The target is the Ig-like domain of Endoglucanase C from Cellulomonas fimi.

Target sequence: TAPVVTRQPVDATVALGADATFTAEASGVPAPTVRWQVRAGRGWKDVAGATGTTLTVRATARTDGTRYRAVFTNAAGSVESAVVRLTVE

Starting nanobody sequence, the binder: QVKLEESGGGLVQAGGSLRLSCAASGSVDSIDLMGWFRQAPGKEREFVADIRISIGKTYYADSVKGRFTIYRDNYKNTVYLQMNSLKPEDTAVYYCNAADSINGKEYWGQGTQVTVSS

Predicted structure:
Amino acid sequence: TAPVVTRQPVDATVALGADATFTAEASGVPAPTVRWQVRAGRGWKDVAGATGTTLTVRATARTDGTRYRAVFTNAAGSVESAVVRLTVE
Amino acid sequence: QVKLEESGGGLVQAGGSLRLSCAASGSVDSIDLMGWFRQAPGKEREFVADIRISIGKTYYADSVKGRFTIYRDNYKNTVYLQMNSLKPEDTAVYYCNAADSINGKEYWGQGTQVTVSS
């Protein structure tokens, strides 16, 4: 069966220098793989090495305001999570 | 290409003040984050302050909060670091840093020496 997101990530607000975490899960048969993406210009770019259900991002001036999503894929299809934002306080 | 030119360093007594400047030139239209790092002898380079040019949001290391102020001059593509209540532990080479918001490329200045004597 095609992937269905079962846990959506949520926005994160964290102090400068702290880590923010985003978690997403999906069902599906076969069990889906996951990759995380960051908004880049008008499109989305894979976050290198981010293939687990949790994405960790350090809060810096550079990452303040960045947006992420998870993409779950199996042989039956793909589905994207909600888009979430990191905010640095 | 972007070139960063620092100025304003020097020797100052503890408790004194200095203002650092960093002028950006070249292809600066997509530079949206500028700031300062410093490196003391025998230590790793550390973050000091950043400013998001488009919205004016500022970021400071805990060690400098309340003493240092970063601000910008939009007309000159220049950022400043006002350093007050200087301490000997602020002695370091201060490097300007800029980041391109479109391609993520970073640029660094050559550094300017700040020496705080007791």

The structures described here, and every verdict on whether a substitution raised, lowered or preserved binding, were computed rather than measured. Residues are numbered sequentially along each chain as shown.

### Candidate 1: L33->F with K57->N

L33->F in CDR1 and K57->N in CDR2 were made together on the starting nanobody, the parent here, and the candidate ranked far worse. In the parent, L33 packed against A61 and R62 on a target helix, while K57 formed a salt bridge with the target's D64 and a hydrogen bond to the backbone of V88. The candidate had no reliable modelled placement, so its new contacts are unknown. Neutral N57 could not have kept the salt bridge, which may have contributed; the effect of F33 cannot be separated. The parent was kept.

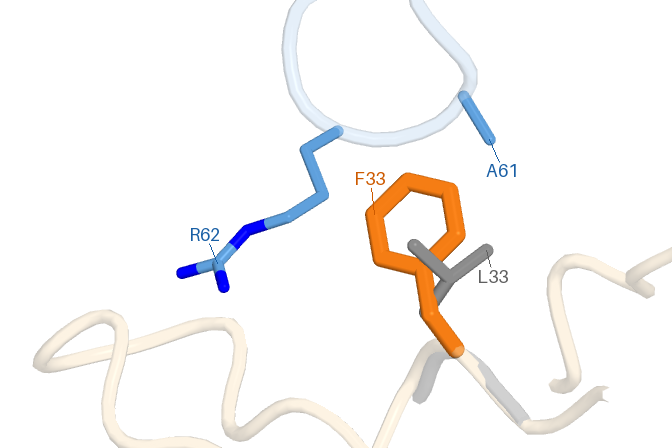
L33->F laid onto the parent's pose, with the old side chain in gray, the new one in orange and target residues A61 and R62 in blue. In every panel, a dashed line is a polar contact in that particular model; the description keeps to bonds found in a majority of the models.

### Candidate 2: L33->R with Y59->R

With L33->R and Y59->R, predicted affinity was far lower than the parent's. Y59, in CDR2, had packed against the target's L16, A61, D64 and V88 and hydrogen-bonded to D64; L33 had covered A61 and R62. The model gave no dependable position for either arginine. One plausible factor is that R33 would have put positive charge where a nonpolar side chain had faced the target's own positive R62. The parent stayed in place.

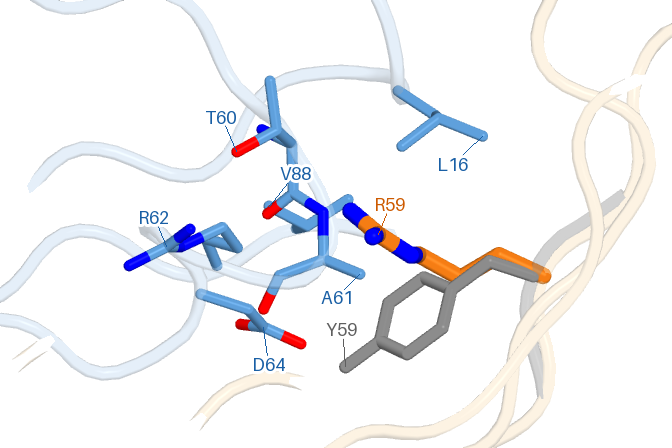
Y59->R laid onto the parent's pose, with target residues L16, T60, A61, R62, D64 and V88.

### Candidate 3: L33->V with Y59->L

This candidate combined L33->V and Y59->L, and it was expected to be a much weaker binder than the parent. Both replacements are nonpolar, but V33 is smaller than leucine, and L59 has neither an aromatic ring nor a hydroxyl. Y59 had used packing and a hydrogen bond to D64 together, so the loss of polar character there may have mattered. The complex was not modelled with confidence, and the two effects remain entangled. The parent did not change.

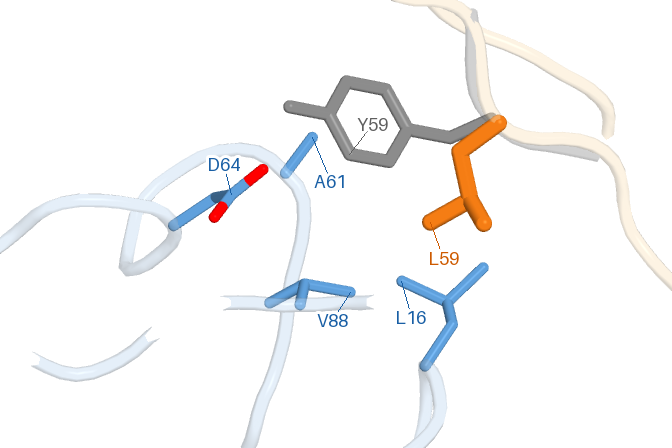
Y59->L laid onto the parent's pose, with target residues L16, A61, D64 and V88.

### Candidate 4: L33->F with R52->Q

L33->F returned, now beside R52->Q in CDR2, and the pair ranked far lower than the parent. The R52 side chain had hydrogen-bonded to the backbone of the target's A61, next to the L33 packing site. Glutamine can also form hydrogen bonds, but it is shorter and uncharged, which may have made it a poor stand-in. No trustworthy arrangement emerged to show whether any bond survived. The parent was retained.

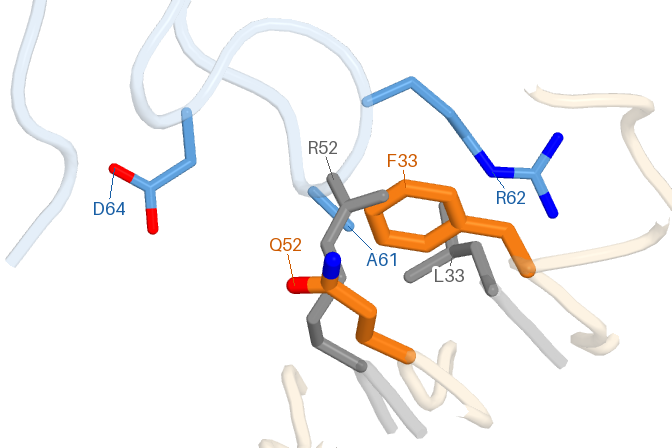
L33->F and R52->Q, with target residues A61, R62 and D64.

### Candidate 5: Y59->I with G104->E

Y59->I in CDR2 and G104->E in CDR3 made a candidate whose predicted affinity was far below the parent's. Isoleucine can pack, but it cannot replace the tyrosine's hydrogen bond to the target's D64, a likely part of the problem. G104 had contributed a hydrogen bond from its own backbone to R62. Since the new interface could not be placed confidently, the fate of that bond, and the share of E104 in the result, are unknown. The parent carried on unchanged.

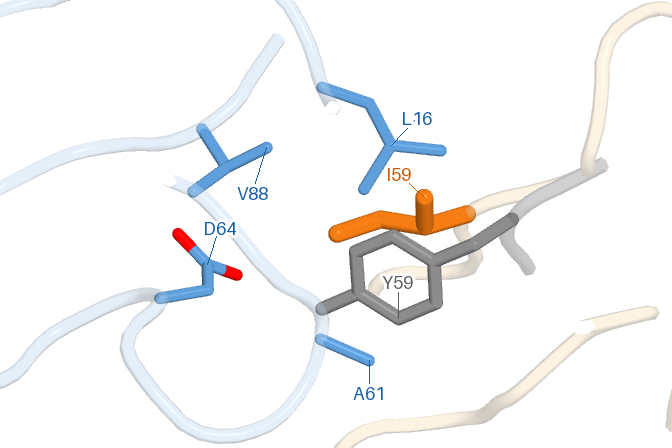
Y59->I, with target residues L16, A61, D64 and V88.

### Candidate 6: A99->W with G104->Q

Two CDR3 substitutions, A99->W and G104->Q, gave a candidate that ranked better than the parent. A99 had made only marginal contact with the target's R62, whereas W99 packed against it. Meanwhile the backbone hydrogen bond from position 104 to R62 disappeared, and Q104 came only loosely near the target's K45. The broad aromatic surface of tryptophan may have more than offset the lost bond, although the pair was not separated. Both substitutions were carried forward, making this the new parent.

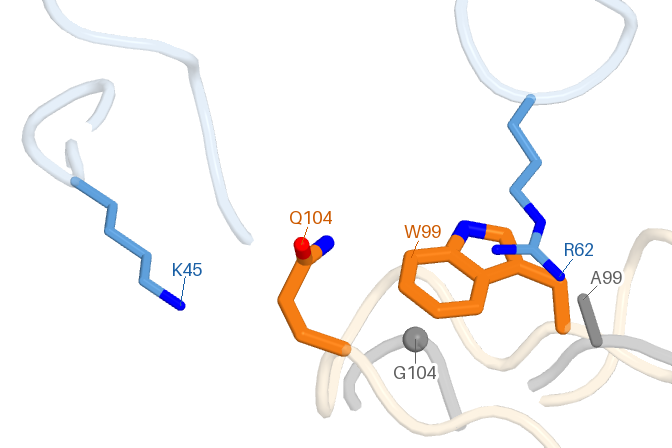
A99->W and G104->Q, with target residues K45 and R62.

### Candidate 7: K57->H with Y59->K

On the new parent, K57->H and Y59->K were made together in CDR2, and the result was expected to be a far weaker binder. K57 still paired with the target's D64 and bonded to the backbone of V88, while Y59 packed on L16, A61 and D64 and hydrogen-bonded to D64. K59 could in principle attract D64 by charge, but it lacks tyrosine's aromatic surface, which may help explain the drop. The model did not settle on a credible interface. W99 and Q104 remained in the parent, without these changes.

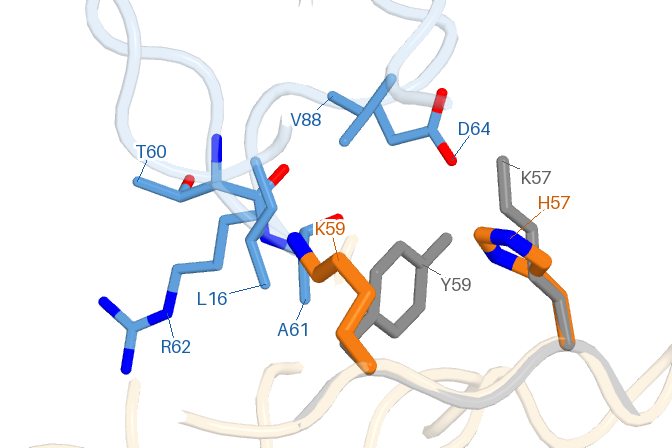
Y59->K and K57->H laid onto the parent's pose, with target residues L16, T60, A61, R62, D64 and V88.

### Candidate 8: R52->F with Q104->E

R52->F and Q104->E together ranked far worse than the parent. The R52 side chain had held a hydrogen bond to the backbone of the target's A61; Q104 had made only a fleeting approach to K45. Phenylalanine has no side-chain hydrogen-bonding group, so that link to A61 could not persist, a probable contributor. The position of the binder was too uncertain to reveal what E104 did. The parent was left as it was.

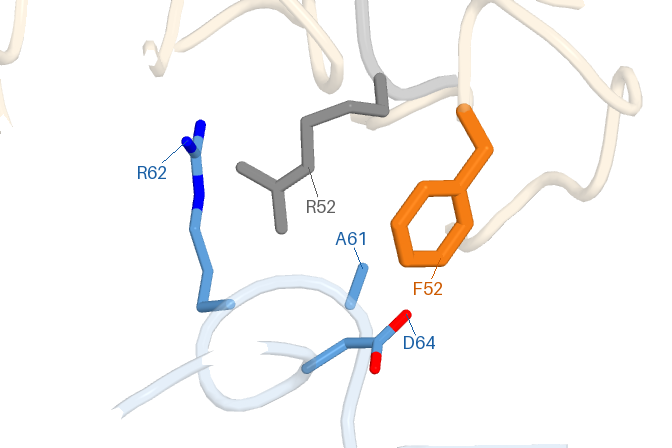
R52->F, with target residues A61, R62 and D64.

### Candidate 9: Y59->K with E106->D

The substitutions Y59->K and E106->D lowered predicted affinity by a large margin relative to the parent. In CDR3, E106 had packed against the target's R62 and formed a salt bridge with it. Aspartate keeps the negative charge on a shorter side chain, while K59 gives up the aromatic ring of Y59. Either change might have weakened the fit, and no confident model was available to distinguish them. Neither was carried forward.

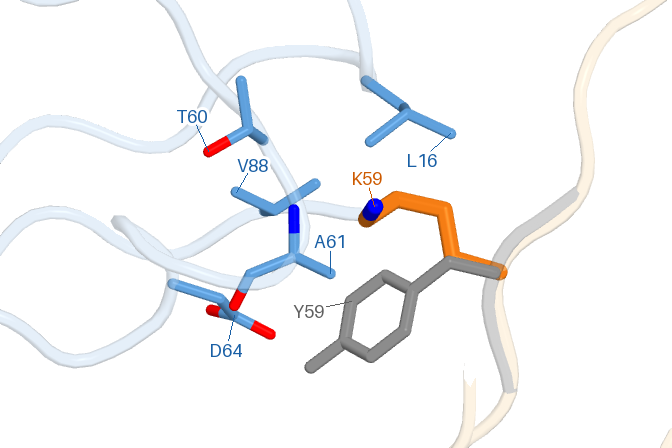
Y59->K laid onto the parent's pose, with target residues L16, T60, A61, D64 and V88.

### Candidate 10: L33->E with R52->L

L33->E in CDR1 and R52->L in CDR2 formed a candidate that ranked far lower than the parent. E33 could in principle attract the target's positive R62, but it would replace a nonpolar side chain that had also packed on A61. L52, for its part, cannot make the side-chain hydrogen bond that R52 had made to the backbone of A61, which may have been costly. The predicted complex offered no firm contacts to test either idea. The parent persisted.

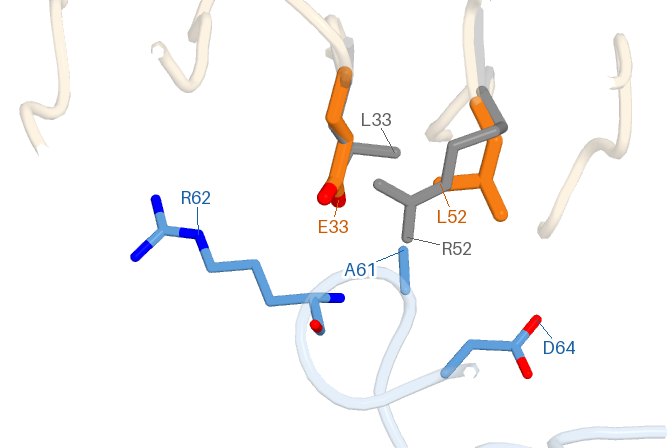
L33->E and R52->L laid onto the parent's pose, with target residues A61, R62 and D64.

### Candidate 11: Y59->I with W99->F

Here Y59->I accompanied W99->F, and the candidate was expected to bind much more weakly than the parent. W99 had packed on the target's R62; phenylalanine is still aromatic but smaller. I59 again lacked the hydroxyl needed for a side-chain hydrogen bond to D64, a possible cause that cannot be isolated from the change at 99. The modelled placement was too unsure for its contacts to be read. The parent kept Y59 and W99.

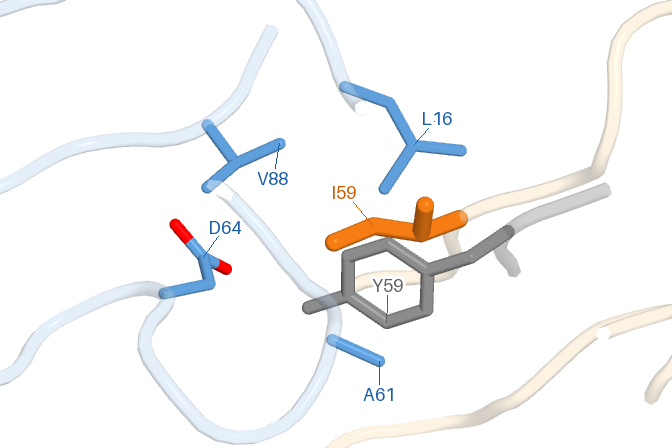
Y59->I, with target residues L16, A61, D64 and V88.

### Candidate 12: S101->A with Q104->D

S101->A and Q104->D, both in CDR3, produced a candidate with higher predicted affinity than the parent. Position 101 had no lasting target contact before or after. At 104, the slight approach to the target's K45 vanished, and E106 no longer packed on R62, although its salt bridge remained. These contacts do not explain the gain, and the two substitutions cannot be ranked against each other. A101 and D104 joined W99 in the new parent.

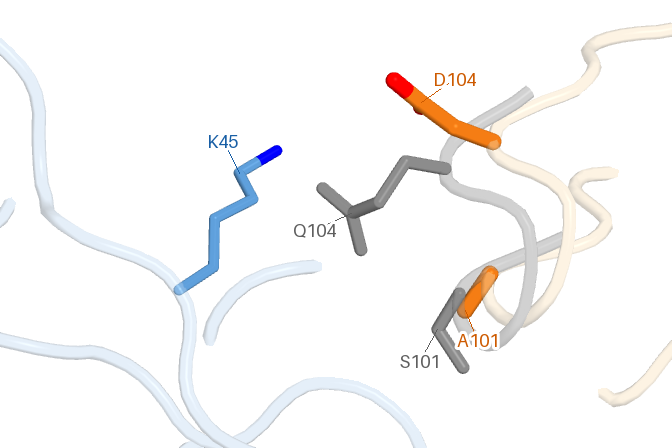
Q104->D and S101->A, with target residue K45.

### Candidate 13: W99->L with E106->Q

W99->L and E106->Q yielded a candidate that ranked far worse than the parent. This time the contacts could be compared: L99 still packed on the target's R62, but Q106 only grazed that residue where E106 had formed a salt bridge. Glutamine is neutral, so loss of the charge pairing is a reasonable partial explanation. The smaller, non-aromatic L99 may also have contributed. The parent was not replaced.

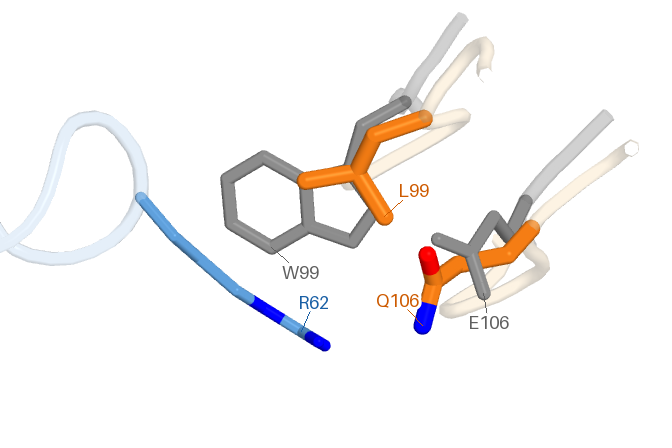
W99->L and E106->Q, with target residue R62.

### Candidate 14: W99->V with D100->L

For W99->V and D100->L, neighbors in CDR3, predicted affinity was far lower than the parent's. W99 had packed on the target's R62, while D100 had no steady target contact. Valine offers much less surface than tryptophan and no aromatic ring, which may have weakened the packing. With no well-defined complex, the influence of L100 could not be judged. Both original side chains stayed in the parent.

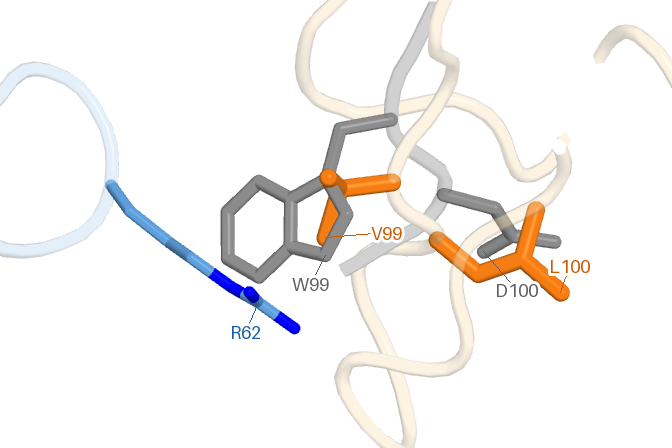
W99->V and D100->L, with target residue R62.

### Candidate 15: R52->F with W99->F

R52->F and W99->F placed phenylalanine at two positions, and the candidate ranked far below the parent. F52 could not supply the side-chain hydrogen bond that R52 had made to the backbone of the target's A61, a likely handicap. F99 retained aromatic character but with less surface to set against R62. The predicted arrangement was not secure enough to apportion the loss. The parent was unchanged.

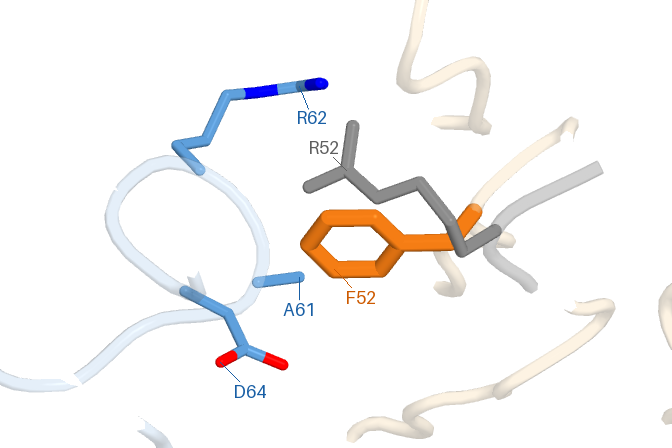
R52->F, with target residues A61, R62 and D64.

### Candidate 16: D100->I with K105->R

D100->I and K105->R, again in CDR3, made a candidate that was expected to be a stronger binder than the parent. Neither position had a steady target contact before the change, and neither gained one. I100 replaced a negative charge with a nonpolar side chain, while R105 preserved the positive charge of lysine. The contacts give no reason for the improvement, nor do they show which substitution mattered. Both entered the new parent.

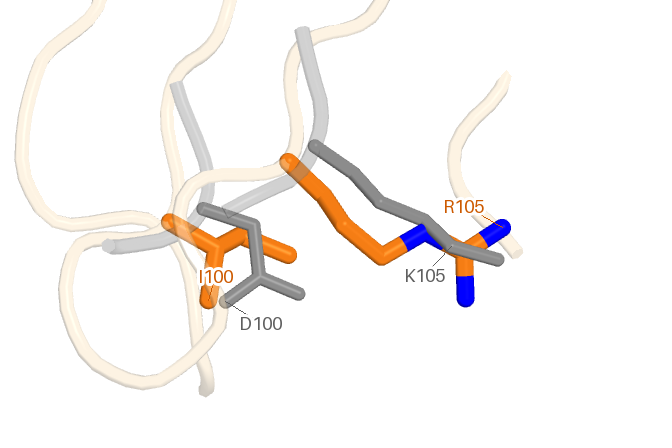
D100->I and K105->R, with no target residue close enough to be drawn.

### Candidate 17: D50->G with K57->G

With D50->G and K57->G, two CDR2 side chains were removed, and the candidate ranked far lower than the parent. D50 had packed on the target's A61, and K57 had bridged to D64 and bonded to the backbone of V88; neither glycine made a steady contact. Y59 also stopped packing on V88. F47 of the binder newly packed on A61, and R52 bonded to the backbone of D64, but these apparently did not compensate for the missing side chains. The parent stood.

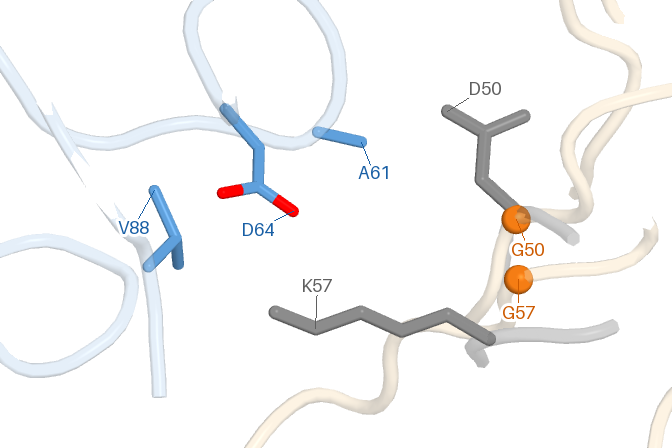
K57->G and D50->G, with target residues A61, D64 and V88.

### Candidate 18: L33->A with D50->E

L33->A and D50->E gave a candidate that ranked worse than the parent, though the drop was not described as a large one. A33 lost the packing on the target's A61 and R62. E50 kept contact with A61 and added a salt bridge with R62, while R52 bonded to the backbone of D64. The small alanine probably left too little nonpolar surface, and the added charge pairing did not rescue the pair. The parent remained the reference.

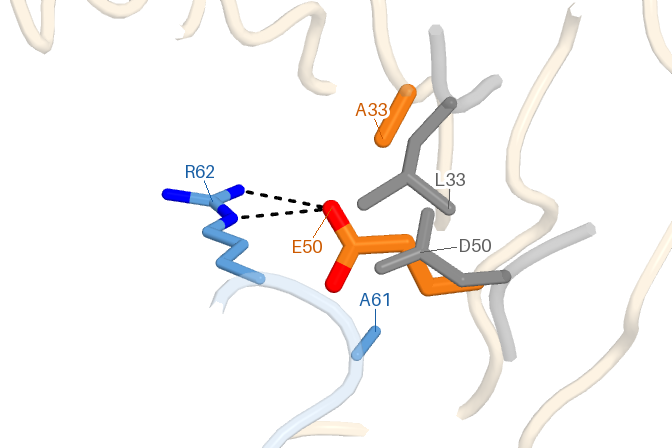
D50->E and L33->A, with target residues A61 and R62.

### Candidate 19: R52->V with E106->D

R52->V and E106->D brought predicted affinity far below that of the parent. D106 preserved the salt bridge with the target's R62, but V52 had no steady contact in place of R52's hydrogen bond to the backbone of A61. Y59 also lost its packing on V88. Valine's inability to hydrogen-bond through its side chain fits the decline, though a contribution from the shorter D106 cannot be excluded. Neither substitution was accepted.

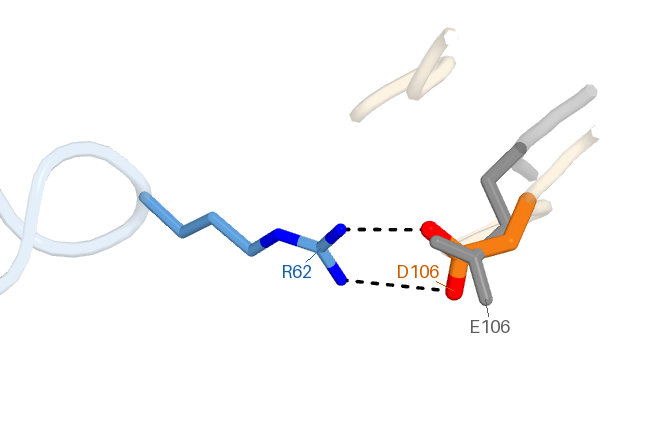
E106->D, with target residue R62.

### The final design and what this target wants

The overall best was candidate 16, which carries A99->W, D100->I, S101->A, G104->D and K105->R and ranked far better than the starting nanobody. Its predicted interface is held with moderate confidence.

Final nanobody sequence: QVKLEESGGGLVQAGGSLRLSCAASGSVDSIDLMGWFRQAPGKEREFVADIRISIGKTYYADSVKGRFTIYRDNYKNTVYLQMNSLKPEDTAVYYCNAWIAINDREYWGQGTQVTVSS

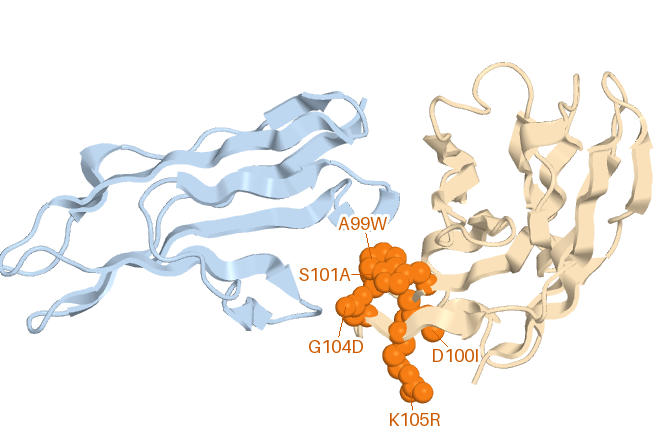
The whole final complex, with the target in pale blue, the binder in pale orange and the side chains that differ from the start as orange spheres.

The predictions favor a binder that meets the target's A61 and R62 with a nonpolar side chain at 33, where leucine outlasted every replacement. At 52 they favor arginine, whose side chain bonds to the backbone of A61; at 57, lysine, which pairs with D64 and reaches the backbone of V88; and at 59, tyrosine, which combines packing with a hydrogen bond to D64. Substitutions at these four positions always came in pairs and never ranked better, so the pattern is consistent, but the cost of each change alone is unknown.

In CDR3, the predictions favor tryptophan at 99 to pack on R62 and glutamate at 106 to form a salt bridge with it. Smaller side chains at 99 are best avoided, as is a neutral one at 106; aspartate at 106 can keep the salt bridge, but appeared only in candidates that ranked far worse. In the final model, N97 also hydrogen-bonds to R62, and I102 packs on G41. At 50, aspartate packs on A61, and glutamate's extra salt bridge was not enough to offset the loss of L33.

Positions 100, 101, 104 and 105 are more open: I100, A101, D104 and R105 accompanied gains that target contacts do not explain. E104 appeared only beside changes at Y59 or R52, so it cannot be blamed by itself. The safest course the predictions support is to preserve the CDR1 and CDR2 contacts and vary CDR3 around W99 and E106.